User: How does this 66-residue minibinder sit on its target, a DUF3231 family protein from Brevibacillus brevis?

Target: MDIALKLNRRLIMEIHEQMHSGEVFGVWKYLSVTKSLLPTYQKLLNHTDEKDLRKFVEDLIGTMKQEIEQADQLLKVNGIGLPPSSPESSTTNSESIPINARFSTSEIASGLSINIATDLSTCSLIMGQSSREDIFEMFNKFHMEKAQYGERLLRMNKEKGWIAPPPPLHVTTSEPVDA

Starting binder: LEEELRRLQRRLMAAVDRYARRKQERADAGLDPRKPDVPSLFEIHAQFHADVDEAFARFMAEVAAQ

The predicted pose of the binder on its target:
Amino acid sequence: MDIALKLNRRLIMEIHEQMHSGEVFGVWKYLSVTKSLLPTYQKLLNHTDEKDLRKFVEDLIGTMKQEIEQADQLLKVNGIGLPPSSPESSTTNSESIPINARFSTSEIASGLSINIATDLSTCSLIMGQSSREDIFEMFNKFHMEKAQYGERLLRMNKEKGWIAPPPPLHVTTSEPVDA
Amino acid sequence: LEEELRRLQRRLMAAVDRYARRKQERADAGLDPRKPDVPSLFEIHAQFHADVDEAFARFMAEVAAQ
Repeated sequence: MDIALKLNRRLIMEIHEQMHSGEVFGVWKYLSVTKSLLPTYQKLLNHTDEKDLRKFVEDLIGTMKQEIEQADQLLKVNGIGLPPSSPESSTTNSESIPINARFSTSEIASGLSINIATDLSTCSLIMGQSSREDIFEMFNKFHMEKAQYGERLLRMNKEKGWIAPPPPLHVTTSEPVDA
Repeated sequence: LEEELRRLQRRLMAAVDRYARRKQERADAGLDPRKPDVPSLFEIHAQFHADVDEAFARFMAEVAAQ
């Protein structure tokens, strides 16, 4: 009589609850974006000598690599194929970028701001639709990490004068009134 | 889906490289390199996120139509 086997299968299924499609696509999307942004952040390091911005980007790259490892493992143990990785940007490339052709600090901070904002939104959506507690917990952690980077960037922008360019309400949308 | 995302990844990197190249070309020509005549880093990344969202929305709609 295989009653014990049936109970074991049920317990195994409860422990390894399948990801629903929303969880799969949400995690897959977050991971895809993170993998795509990683080499662009590595390029940004070649464009700035500003110490606080370099430290910020380096710390963010490190966090993104940890998130990739964790999300990759989640997908693997659930039998889901991984999103593609971008080729890494060469950090050993001795490419010299003249100072006047480098991205400005303001340009870099602006791009980082939109990426962090999007990551916060995606993490919140994944958490809100999660059925599995482990997925909720993983993306709550990722959300908290990205929020800390967002707050740190906000403070740097204010202290250093790197003003992220949010569209001002009605400043650029006044109609021309030649008549 | 996987193939579309590889295309979007390549497009993102190409756009960043083009922005960097245009800054270099303007600097070499003695022009103001701060404003290349191509999308900014903010616009490049915003477009990437929009393209990803669109690709996933299309794929989700296709799956749901089954």

Advisor: It lies along a mostly helical surface. Binder helix 1 runs past target P84, S36, K43 and F103, while helix 2 reaches from target E107 and N115 across L37 to F25. All structures and outcomes here are computed, with no affinity measured.

User: What does F48R do in the first trial?

Advisor: Predicted binding is greatly reduced. F48, on binder helix 2, rests against target V33, S36 and L37, and with arginine the model finds no reliable placement for the binder. This largely nonpolar patch probably cannot accommodate a buried charge.

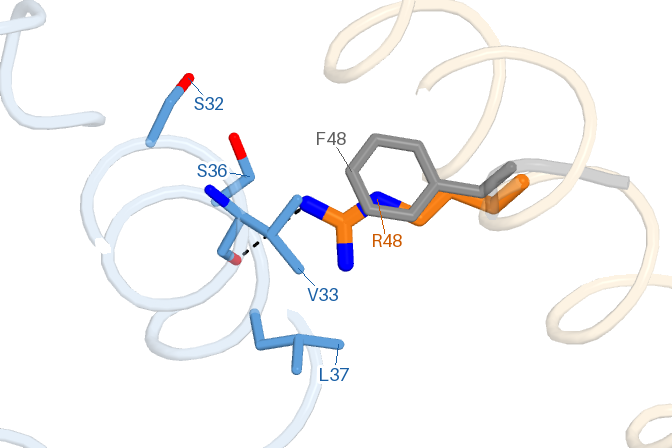
F48R beside target S32, V33, S36 and L37, with the old side chain gray, the new one orange and target residues blue. In every panel, a dashed line is a polar contact in that particular model; the description keeps to bonds found in a majority of the models.

User: And D17G, on helix 1?

Advisor: Predicted affinity is lower. The aspartate forms a salt bridge with target K43, whereas glycine makes no lasting contact. Losing that charge pair is a likely cause, though glycine can also destabilize a helix.

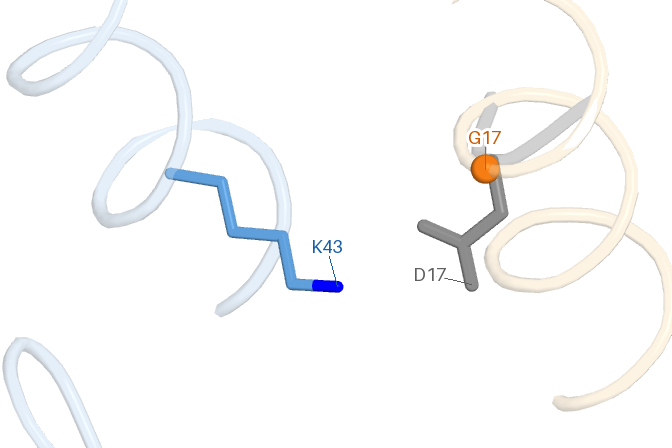
D17G beside target K43.

User: What about H45F, on helix 2?

Advisor: Predicted binding is greatly improved, making this the running best. Histidine touches only target N115, while phenylalanine also reaches L37, T40, Y41 and G111. Binder L41 gains target L44 and G111, although binder A20 and K23 leave target F103. The nonpolar ring appears to fill a hollow that histidine uses poorly.

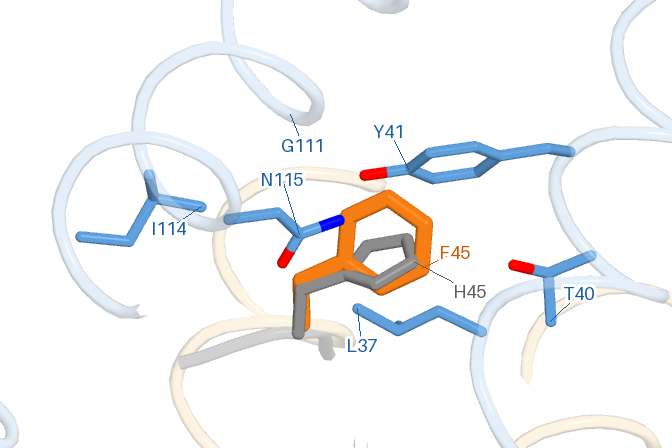
H45F among target L37, T40, Y41, G111, I114 and N115.

User: Keeping F45, how does Q9N+F56Y fare?

Advisor: The pair is less likely to bind, by the model. On helix 1, the shorter asparagine keeps hydrogen bonds to target S36 and S86 but loses one to the P84 backbone. On helix 2, tyrosine keeps target K29, trades W28 for F25 and hydrogen-bonds to the G26 backbone. Either swap could be responsible.

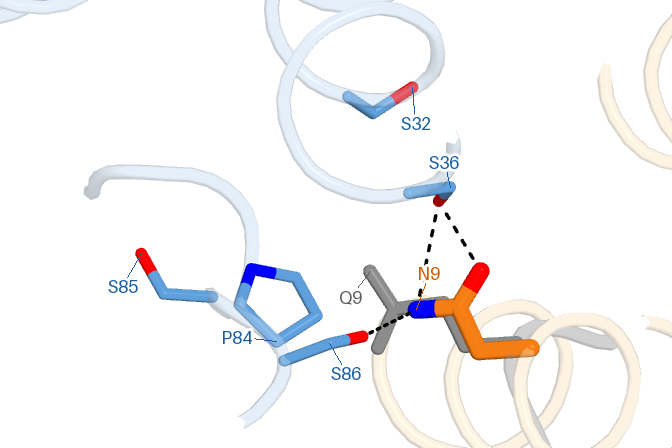
Q9N near target S32, S36, P84, S85 and S86.

User: What happens with M60Q?

Advisor: Predicted binding is essentially unchanged. Both side chains touch target F25 from late in helix 2, suggesting that a polar residue of similar length serves equally well. M60 stays.

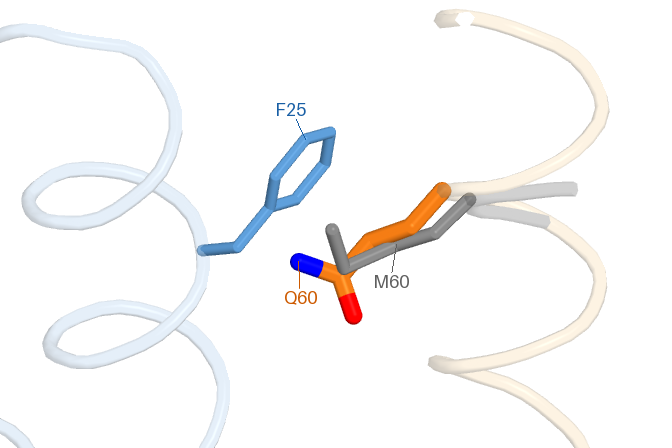
M60Q beside target F25.

User: And F42Y, on the same helix?

Advisor: Predicted affinity stays about level. Either ring lies against target S110 and I114, and the added hydroxyl finds no hydrogen-bond partner on the target. F42 stays.

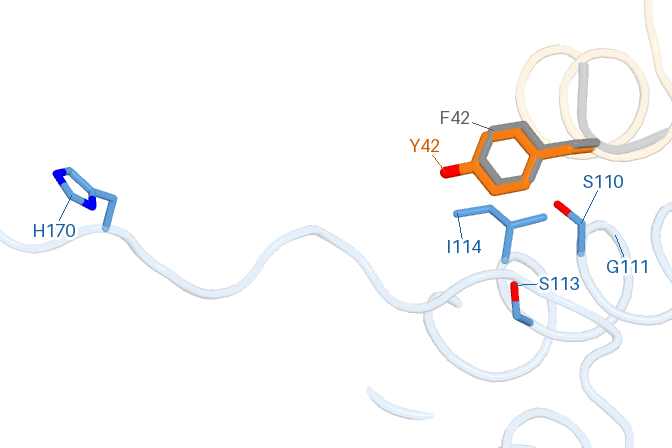
F42Y near target S110, G111, S113, I114 and H170.

User: What does K23L do on helix 1?

Advisor: Predicted binding is about the same, although the binder shifts. Lysine touches target N100 and A101, hydrogen-bonds to the R102 backbone and pairs with E107. Leucine only grazes target T40, I97 and F103. Binder R26 takes up E107 and F103, and binder Y19 hydrogen-bonds to target T40, while the binder's N-terminal end loses contacts with target W28 and P84. The new contacts may offset the losses. K23 stays.

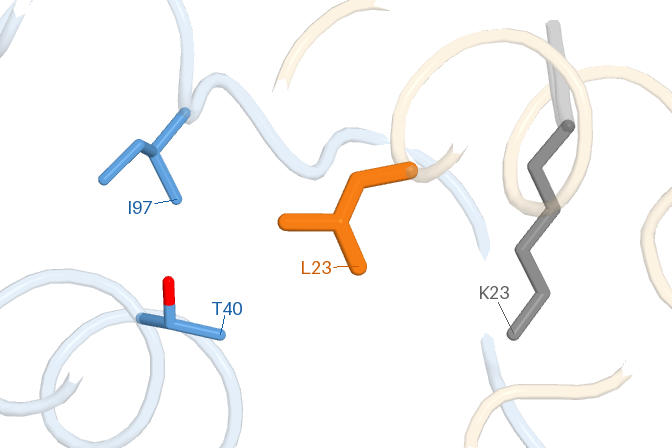
K23L near target T40 and I97, with the old binder laid onto the new pose.

User: How about V63L, near the C-terminus?

Advisor: The design is about as likely to bind, by the model. Leucine reaches target F25, which valine does not consistently touch, but this peripheral contact seems to add little. V63 stays.

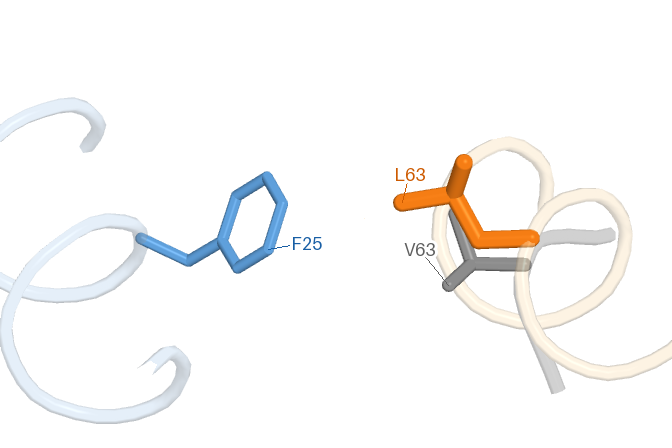
V63L beside target F25.

User: Back at position 42, what about F42K?

Advisor: Predicted affinity hardly moves. Lysine keeps target I114, probably through its hydrocarbon stem, but loses S110. Binder L12 and M13 also lose target T40 and P39, respectively. A ring seems optional here, and the swap is not kept.

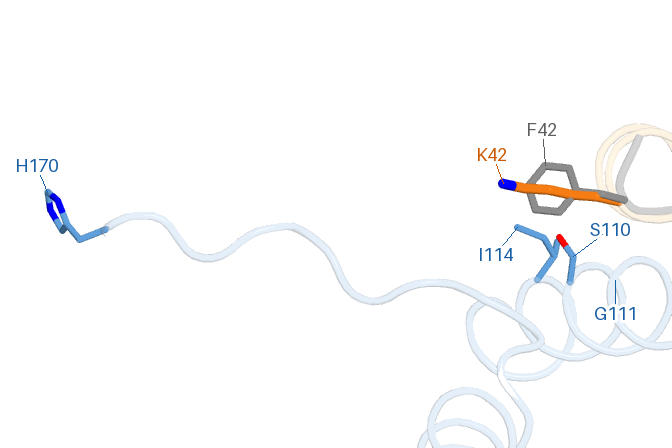
F42K near target S110, G111, I114 and H170.

User: And L12V, on helix 1?

Advisor: Predicted binding is reduced. Leucine sits against target S36 and T40, whereas valine just brushes T40. Binder E2 also moves from target P84 to W28. Valine is probably too short to bridge the gap.

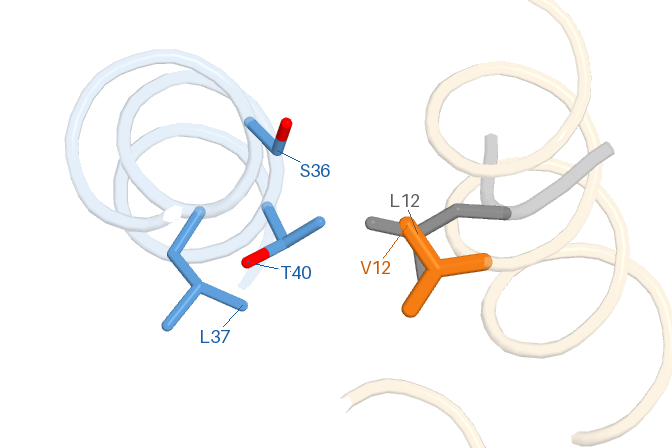
L12V near target S36, L37 and T40.

User: What does L41F do at the start of helix 2?

Advisor: It gives lower predicted affinity. Leucine nestles among target L44, F103, I108 and G111. Phenylalanine exchanges G111 for E107, and binder A20 regains target F103. The contacts do not clearly explain the drop, though the rigid ring may fit less comfortably.

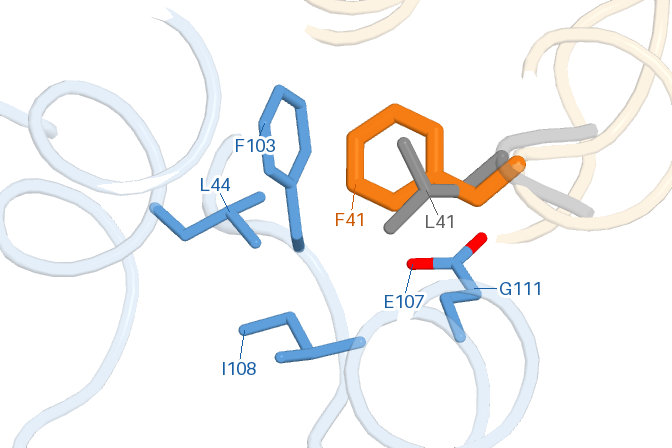
L41F among target L44, F103, E107, I108 and G111.

User: What about F45H+F59L, both on helix 2?

Advisor: The model makes this pair less likely to bind. Histidine again touches only target N115, giving up L37, T40, Y41 and G111, and binder L41 loses target L44 and G111. Position 59 touches target F25 either way. The earlier H45F trial points to the reversal as the likely cause, but F59L is not tested alone.

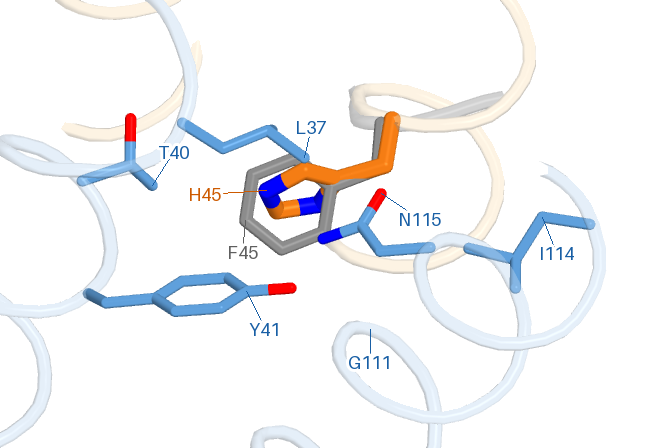
F45H among target L37, T40, Y41, G111, I114 and N115.

User: And V16I+F59Q?

Advisor: Predicted binding is improved, and both swaps join F45 in the running best. On helix 1, isoleucine keeps valine's contact with target F103 and adds T40. Glutamine touches target F25 as phenylalanine does, and binder V63 now reaches it too. Fuller packing at position 16 is plausible, but neither swap can be credited separately.

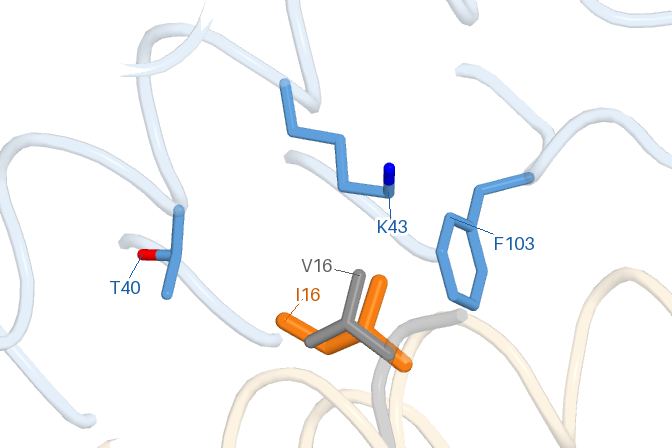
V16I near target T40, K43 and F103.

User: From that design, how does L31E+F56V fare?

Advisor: Predicted affinity is roughly unchanged. Position 31, in the binder's loop, has no persistent target contact with either residue. Valine at 56 keeps target F25 and K29 but loses W28, while binder V52 and V63 lose target K29 and F25, respectively. Neither swap is kept.

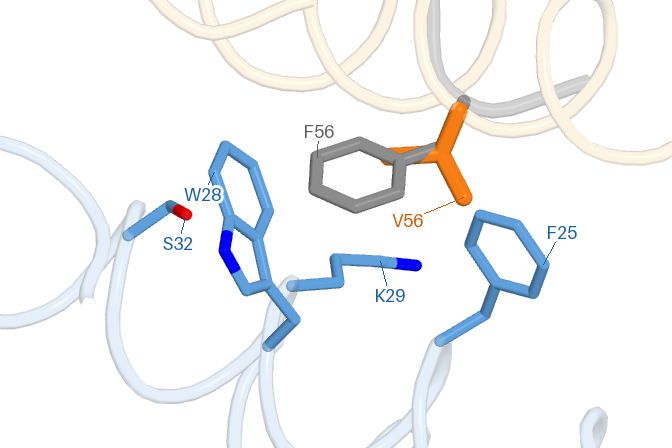
F56V, paired with L31E, near target F25, W28, K29 and S32.

User: What about F56V alone?

Advisor: Again, predicted binding holds about steady. The same contacts disappear, so the ring's reach to target W28 seems dispensable, and L31E appears not to be masking a penalty. F56 stays.

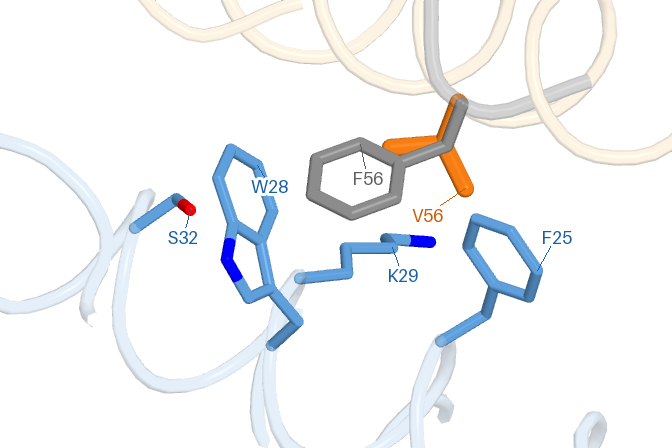
F56V alone near target F25, W28, K29 and S32.

User: And I16M+R34E?

Advisor: By the model, the pair is no more or less likely to bind. Methionine keeps target T40 and F103 and adds L44. In the binder's loop, arginine only skims target E107, and glutamate makes no stable contact. Binder V63 loses target F25. Both swaps may be neutral or may cancel out, and neither is kept.

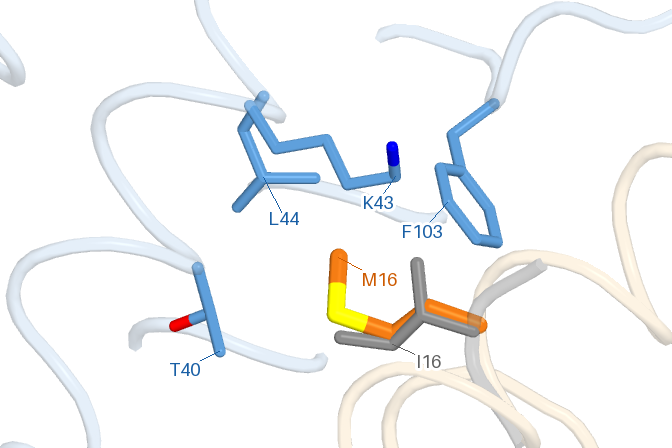
I16M near target T40, K43, L44 and F103.

User: Which design is best overall?

Advisor: The one carrying V16I+H45F+F59Q. Its predicted binding is greatly improved over the start, and its modelled interface is confident.

Final binder: LEEELRRLQRRLMAAIDRYARRKQERADAGLDPRKPDVPSLFEIFAQFHADVDEAFARQMAEVAAQ

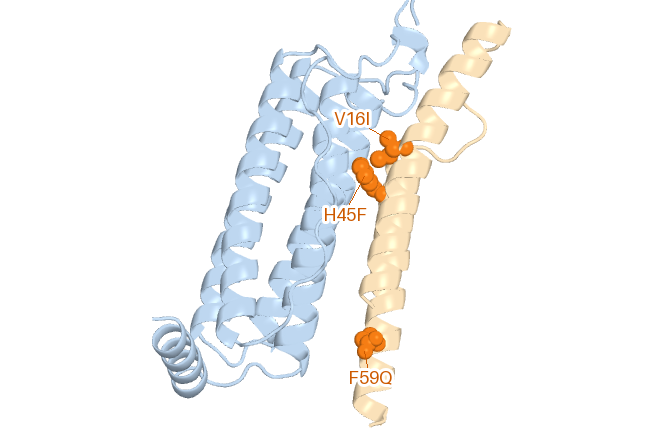
The final complex, with the target pale blue, the binder pale orange and side chains that differ from the start as orange spheres.

User: What does this target want from a binder?

Advisor: The predictions favor a nonpolar center, with binder F45 and F48 covering the surface around target L37. Beside them, they favor leucine at binder 41 against target L44 and I108, leucine at 12 against target T40, and aspartate at 17 opposite target K43. Isoleucine at binder 16 and glutamine at 9 are also reasonable choices, though the evidence comes only from paired swaps.

Binder positions 42, 56, 60 and 63 tolerate the single swaps tried, as does 23, with a shift in pose. The predictions argue against arginine at 48, histidine at 45, a bulky ring at 41, a shorter side chain at 12 and glycine at 17.